# Substitutions in a nanobody against a cyanobacterial DUF4926 protein

The target was a DUF4926 domain-containing protein from Cyanophyceae, possibly a single domain of the full protein.

Target sequence: MNETIKLLDVVALTEDLPEVNLYRGQVGTIVEILAGGKAFEVEFCDPSGRTYESLGLQPEQFIVLYFAPVSRAYSSFQVNEPR

The binder was a 126-residue nanobody (VHH), and numbering is sequential along each chain shown.

Starting design: DVQLVESGGGLVQAGGSLRVSCAASGRTSSILAMGWFRQAPGKEREFVAAIIGFDDKTYYADSVKGRFTISRDSAKNTVYLQMNSLKPEDTAVYYCAAATYVRRRKLYLQEIYQYWGQGTQVTVSS

The two are predicted to dock like this:
Amino acid sequence: MNETIKLLDVVALTEDLPEVNLYRGQVGTIVEILAGGKAFEVEFCDPSGRTYESLGLQPEQFIVLYFAPVSRAYSSFQVNEPR
Amino acid sequence: DVQLVESGGGLVQAGGSLRVSCAASGRTSSILAMGWFRQAPGKEREFVAAIIGFDDKTYYADSVKGRFTISRDSAKNTVYLQMNSLKPEDTAVYYCAAATYVRRRKLYLQEIYQYWGQGTQVTVSS
Repeated sequence: MNETIKLLDVVALTEDLPEVNLYRGQVGTIVEILAGGKAFEVEFCDPSGRTYESLGLQPEQFIVLYFAPVSRAYSSFQVNEPR
Repeated sequence: DVQLVESGGGLVQAGGSLRVSCAASGRTSSILAMGWFRQAPGKEREFVAAIIGFDDKTYYADSVKGRFTISRDSAKNTVYLQMNSLKPEDTAVYYCAAATYVRRRKLYLQEIYQYWGQGTQVTVSS
């Protein structure tokens, strides 16, 4: 449903992939856009930043995580509010 | 909920050619890679070839490089294995397999494939 998946988006698996020892909820980063946006290379890193797995996945296999607050939609004049 | 059906197997003389096909049905949009494996009598199943669905990159076992070609049609529902210069040691049941994710450089591993066909027999006589 959400079509704005982009490089460096942080994502979480929505299903288990036990063959590669990955499970629902594991967090990764989009490092490559594949097939014109039909698939994505997702890199899984431990807390120290070391990559432990990298997979080509479809959008249906993950959700994009929003770590920072999302900016409000503006009317045509509200651009100066601090975050 | 993906079904794979192989066809096109048969008897062929050494040096001949044969093409086997694998038709996918069901939730085919979930498939990101397809591959071929084979099992000769009394031997373990071995990797033959694979193709990644989104960039058409192909991978081959050393024993078949230059003789076999894996391809898919534009609809991504059927994968082919063109087998040329066939040898008696190519005799095996050929299995189609499909994966819902791609682990680069590991497409030769059986365990990454979630769906398997029933196999088609290829027999190469001398």

The site consisted mainly of strands and loops. It included two nonpolar patches, L17/V20/L55 and L34/A35/A39, along with several glutamates. Structures were computed, as was every gain, loss or retention of binding; nothing was measured.

In the starting model, the binder's CDR1 met target L57 and Q58, while F54 in CDR2 covered the L34 patch. In CDR3, Y101 lay on the L17 patch, the backbones of T100 and V102 made hydrogen bonds, and R103 and R104 paired with target glutamates. Each mutant was built on, and compared with, the best design so far, called the working design.

## L32I

Binder L32, in CDR1, rested against target L57 and Q58. With isoleucine there, the predicted result was a loss of binding relative to the starting design. No reliable pose emerged, and the substitution was dropped. Isoleucine is equally nonpolar but branches closer to the backbone, so shape may matter here.

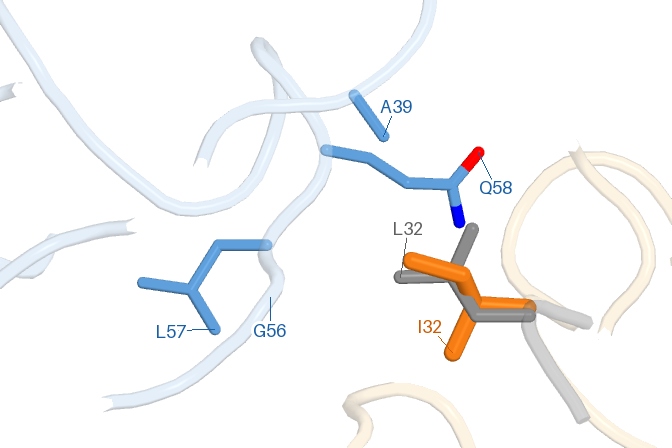
L32I beside target A39, G56, L57 and Q58, with the old side chain in gray, the new one in orange and target residues in blue. Throughout, dashed lines are the polar contacts of just the one model drawn; the discussion ignores those that don't recur across predictions.

## L32S

The same leucine, which touched target L57 and Q58, became serine. This reduced predicted binding, and leucine stayed. The mutant could not be placed with confidence, but a small polar side chain would probably leave bare the surface that leucine had covered.

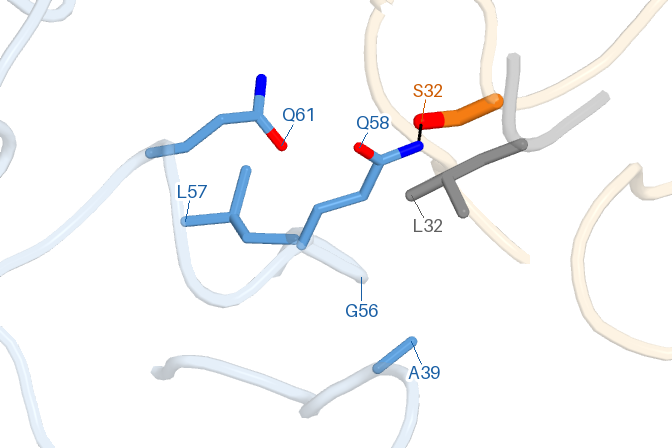
L32S with target A39, G56, L57, Q58 and Q61.

## Y101R+R103F

In CDR3, Y101 contacted target L17, V20 and L55 and hydrogen-bonded to E19. Binder R103 lay against target V20 and L55 and formed a salt bridge with E53. The mutant was expected to bind more weakly than the working design and was set aside. Its pose was uncertain. A charge on the nonpolar patch, the removal of a salt bridge, or both could have been responsible.

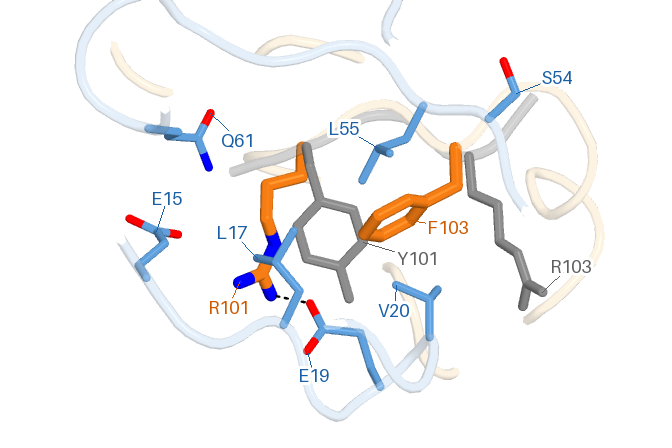
Y101R+R103F with target E15, L17, E19, V20, S54, L55 and Q61.

## I31L+Y101L

I31 in CDR1 only grazed target Q58, whereas binder Y101 covered the L17 patch and bonded to E19. In this mutant the modelled interaction was weakened, and neither substitution was kept. There was no dependable pose. Leucine may be a poor replacement for a flat ring at 101, though I31L could also have contributed.

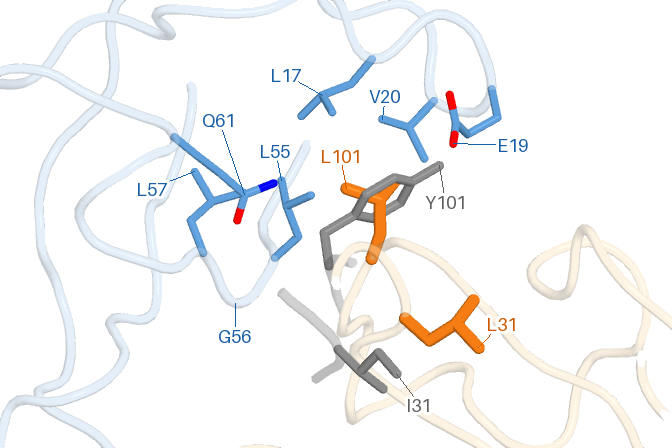
I31L+Y101L with target L17, E19, V20, L55, G56, L57 and Q61.

## F54L

F54 in CDR2 sat on target L34, A35 and A39. The computed binding outlook for leucine was negative, so phenylalanine remained. The new contacts could not be assigned. Alanines offer a shallow surface, which a broad ring plausibly covers better than a branched chain.

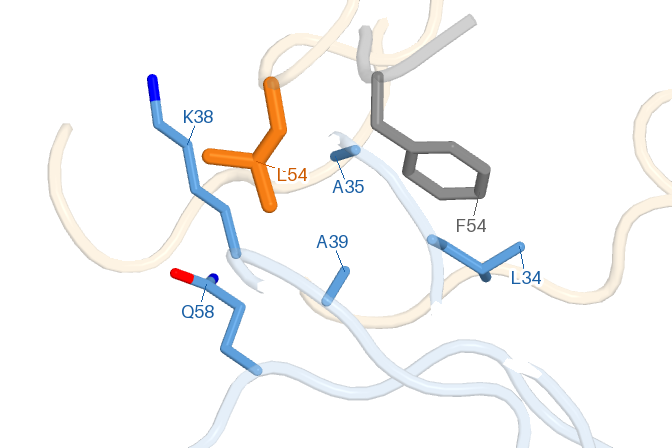
F54L with target L34, A35, K38, A39 and Q58.

## F54G+Y101L

This mutant replaced two binder rings, F54 on the target's L34 patch and Y101 on its L17 patch. The predicted outcome was a large loss of affinity, and the pair was discarded. No trustworthy pose was found. Glycine has no side chain to pack and also loosens a loop, so both patches probably lost coverage at once.

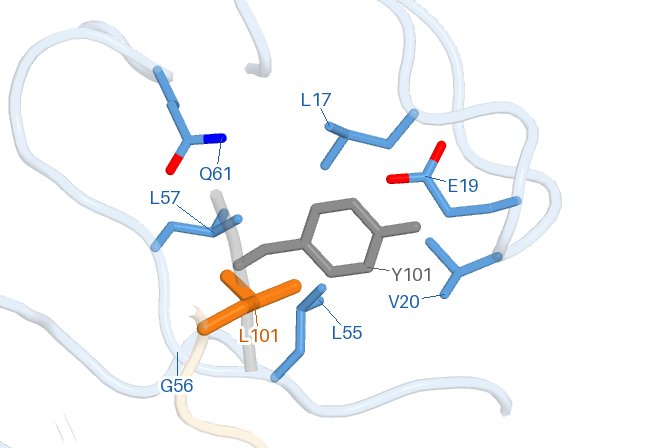
The Y101L substitution with target L17, E19, V20, L55, G56, L57 and Q61.

## F54Y+Y101F

Binder F54, on the L34 patch, received a hydroxyl. Binder Y101, on the L17 patch and bonded to target E19, gave one up. The computed result was a large gain in binding, and the mutant became the working design.

Y54 still covered target L34, A35 and A39, and F101 kept L17, V20 and L55 without the hydrogen bond. That bond was evidently dispensable, perhaps because stripping water from a hydroxyl beside a nonpolar patch costs more than the bond returns. Neither substitution was tried alone, so the gain belongs to the pair.

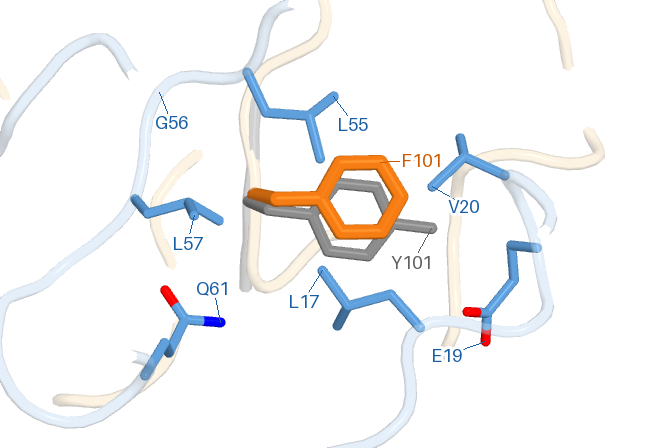
The Y101F substitution with target L17, E19, V20, L55, G56, L57 and Q61.

## S30A+F101Q

S30 in CDR1 made a backbone hydrogen bond to target Q58, and binder F101 covered the L17 patch. Together the substitutions sharply reduced predicted binding and were not carried forward. The pose was unresolved. Alanine can in principle keep a backbone bond, which makes polar glutamine on the nonpolar patch the likelier cause.

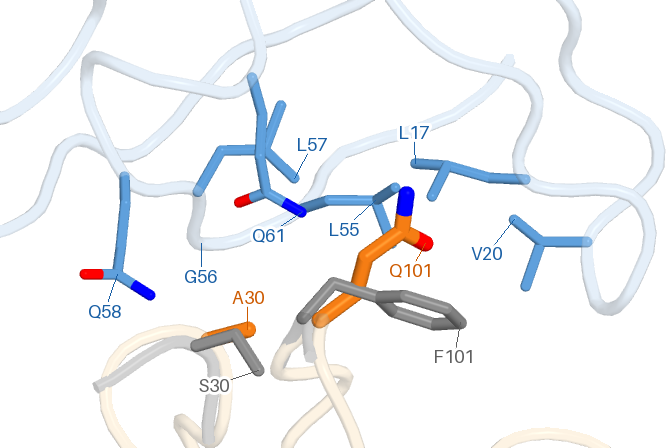
S30A+F101Q laid onto the earlier design's pose, with target L17, V20, L55, G56, L57, Q58 and Q61.

## F101P+R104S

In CDR3, F101 touched target L17, V20 and L55, while R104 formed a salt bridge with target E32. The mutant was expected to bind far more weakly, and the working design stood. No convincing pose was obtained. Proline removes the aromatic ring and constrains the backbone, and serine removes a charge; either could have hurt.

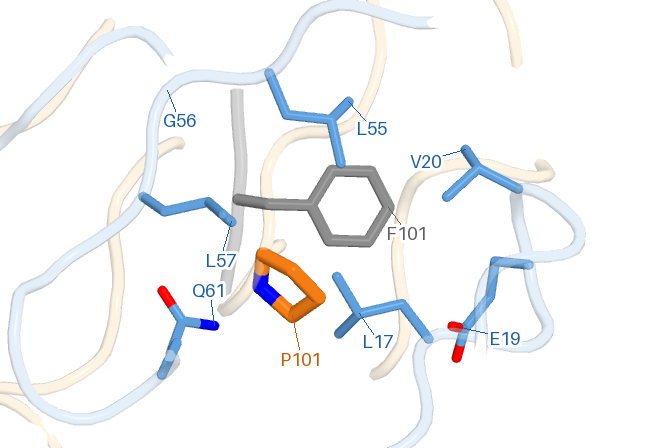
F101P, with the mutant laid onto the earlier design's pose, beside target L17, E19, V20, L55, G56, L57 and Q61.

## V102Y+R104L

V102 in CDR3 was hydrogen-bonded backbone to backbone with target G56, and binder R104 paired with target E32. The modelled interaction was greatly weakened, and both substitutions were dropped. Without a reliable pose, the cause stayed open. Tyrosine may have crowded the target strand, and leucine offers no charge to the nearby glutamates.

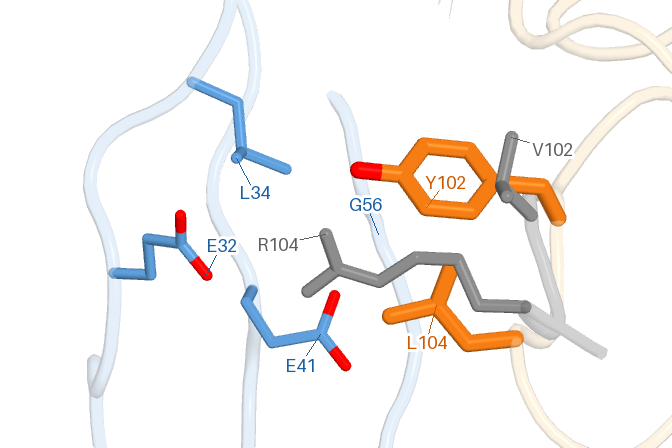
V102Y+R104L with target E32, L34, E41 and G56.

## R103I

R103 in CDR3 lay along target V20 and L55 and paired with E53. The predicted binding outlook for isoleucine was positive, and it entered the working design.

I103 contacted target V20, E53 and L55. Binder R105 took over the salt bridge to E53, while binder R104 lost its bridge to E32. A shorter side chain may fit more easily at 103, particularly when a neighbour can supply the charge.

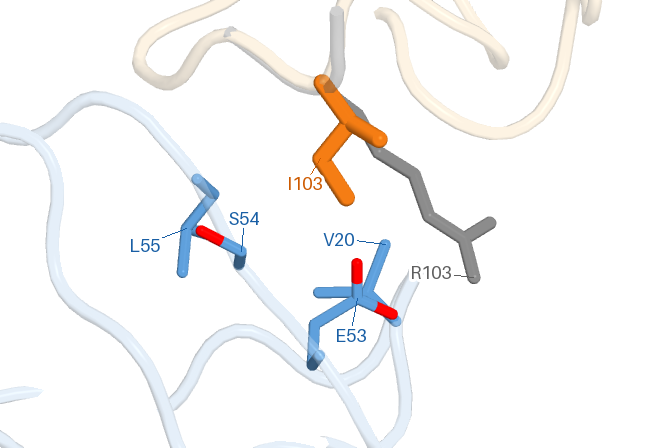
R103I with target V20, E53, S54 and L55.

## A33L

A33 in CDR1 had no persistent contact with the target. The prediction for leucine was a gain of affinity, and it was kept.

L33 made no lasting contact either. Elsewhere, binder T100 gained a hydrogen bond to target Q61, and binder F101 lost contact with target E19. Leucine might have adjusted how the loops sit, but the contacts did not clearly explain the gain.

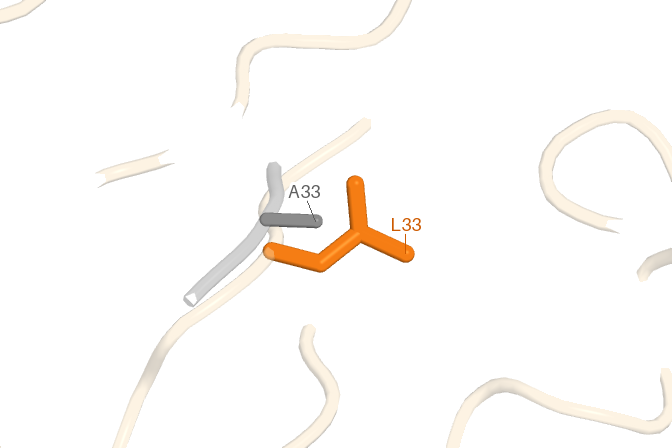
A33L, with no target residue close enough to be drawn.

## I103S+E111N

In CDR3, I103 now rested on target V20 and L55, and E111 only brushed target E19. The computed result was a gain in binding, and both substitutions were carried forward.

S103 lightly touched target E53, S54 and L55, and N111 remained at the edge of E19. Binder F101 regained contact with E19 and R104 paired with target E41, while T100 lost its recently gained bond to Q61. Serine may have let the loop settle, or asparagine may have eased repulsion from E19. The two effects could not be separated.

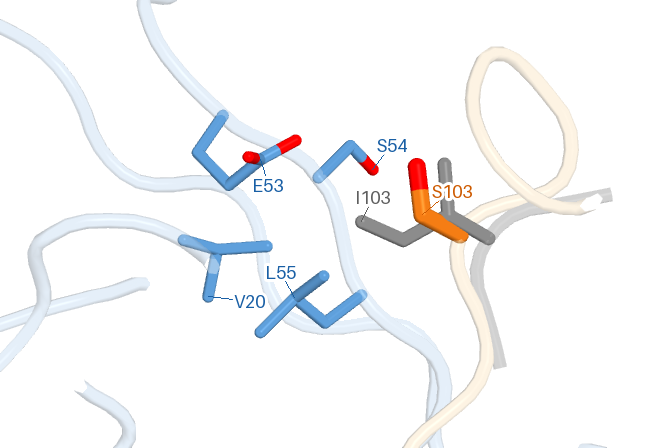
The I103S substitution with target V20, E53, S54 and L55.

## I31Y+R104Y

I31 in CDR1 made marginal contact with target Q58, and R104 in CDR3 formed a salt bridge with target E41. The two tyrosines reduced predicted binding and were not kept.

Y31 found no stable contact, and Y104 only grazed E41. Binder T100 gained hydrogen bonds to target Q58 and Q61, but S29 lost its bond to Q58 and F101 its contact with E19. The missing salt bridge and the altered CDR1 contacts were both plausible causes.

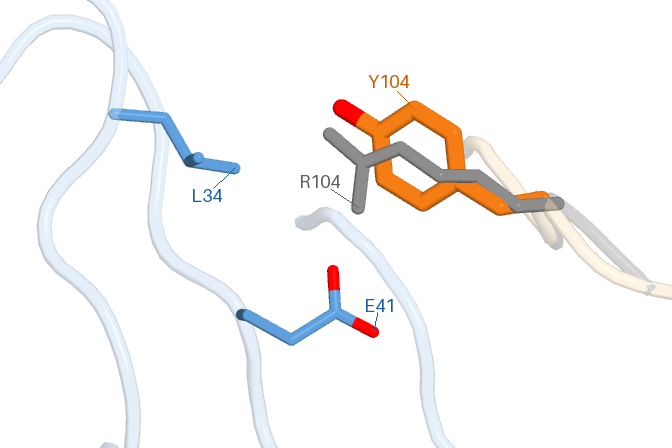
The R104Y substitution with target L34 and E41.

## T100Q+V102F

Both CDR3 residues made backbone hydrogen bonds, T100 to target Q61 and V102 to target G56. The mutant was expected to bind more weakly, so the working design was unchanged.

Both bonds survived, and F102 added packing against target L34 and G56. The contacts therefore did not explain the loss. A bulky ring at 102 may strain the fit, as suspected for V102Y, but neither ring was tested alone.

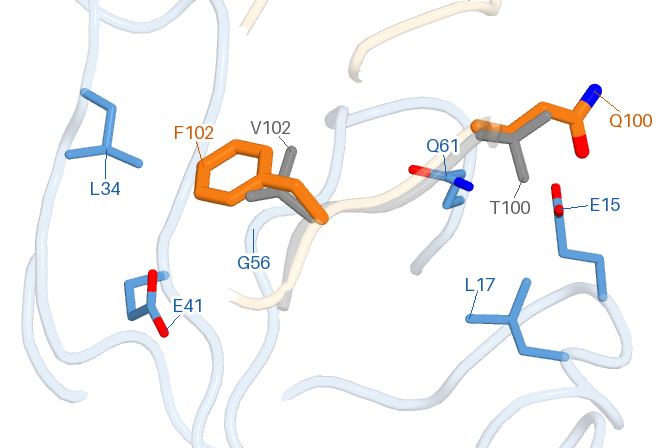
T100Q+V102F with target E15, L17, L34, E41, G56 and Q61.

## S29T+R105N

S29 in CDR1 made a backbone hydrogen bond to target Q58. R105 in CDR3 by now only skimmed target Y52 and E53. In the mutant, the modelled interaction was essentially preserved, and the working design stayed as it was.

T29 kept the bond, and N105 had no regular contact. Binder Y54 lost contact with target A35, and binder R104 lost its bridge to E41. The tolerance suggested that neither replaced side chain contributed much, and that the E41 bridge was not essential.

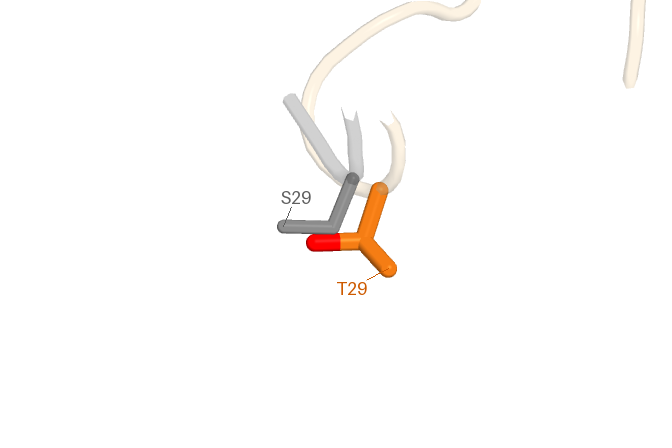
The S29T substitution, with no target residue close enough to be drawn.

## S103Y

S103 in CDR3 was in light contact with target E53, S54 and L55. The predicted outcome for tyrosine was a loss of affinity, and serine was retained.

Y103 lay against target V20, E53 and L55 and hydrogen-bonded to E53, while binder T100 gained a bond to Q61. However, binder K106 lost its salt bridge to E53. The ring probably disturbed the loop and its charge pairing by more than the added contacts repaid.

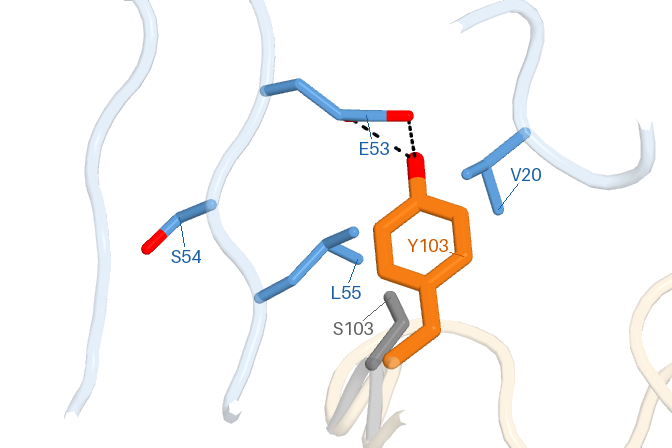
S103Y with target V20, E53, S54 and L55.

## The final design

The best design overall was A33L+F54Y+Y101F+R103S+E111N. It was predicted to bind far better than the starting design, and its interface was modelled with confidence.

Final sequence: DVQLVESGGGLVQAGGSLRVSCAASGRTSSILLMGWFRQAPGKEREFVAAIIGYDDKTYYADSVKGRFTISRDSAKNTVYLQMNSLKPEDTAVYYCAAATFVSRRKLYLQNIYQYWGQGTQVTVSS

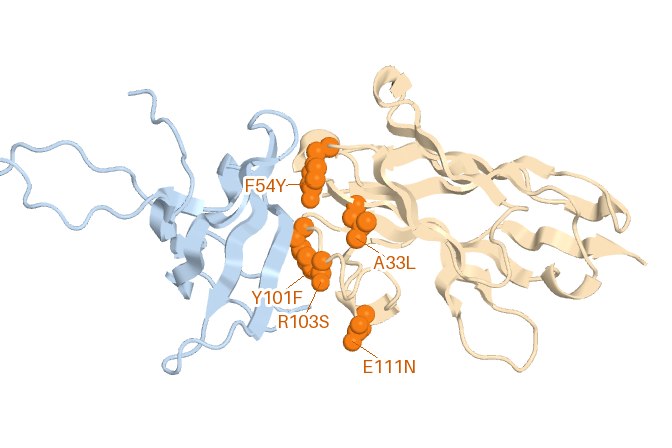
The whole final complex, with the target in pale blue, the binder in pale orange and side chains that differ from the start as orange spheres.

## What this target wants from a binder

The predictions favored an aromatic ring on each nonpolar patch: binder Y54 on target L34, A35 and A39, and binder F101 on target L17, V20 and L55. Every mutant lacking either ring fared worse, although position 101 was never changed alone. Against target L57 and Q58, leucine at binder position 32 was preferred to isoleucine or serine.

Backbone hydrogen bonds framed these contacts, running from binder S29 and S30 to target Q58, from T100 to Q61 and from V102 to G56. The favored design also gave the target's glutamates basic or polar partners: binder R104 for E41, K106 for E53 and Q114 for E19. It carried leucine at 33, away from direct contact, and a small serine at 103 together with a neutral asparagine at 111.

The predictions argued against charged, polar or aliphatic replacements for the ring at 101, and against long or aromatic side chains at 103. Less firmly, because the evidence came from paired substitutions, they disfavored rings at 102 and removing the arginine at 104. Bulk that merely added contacts in CDR3 did not improve predicted binding.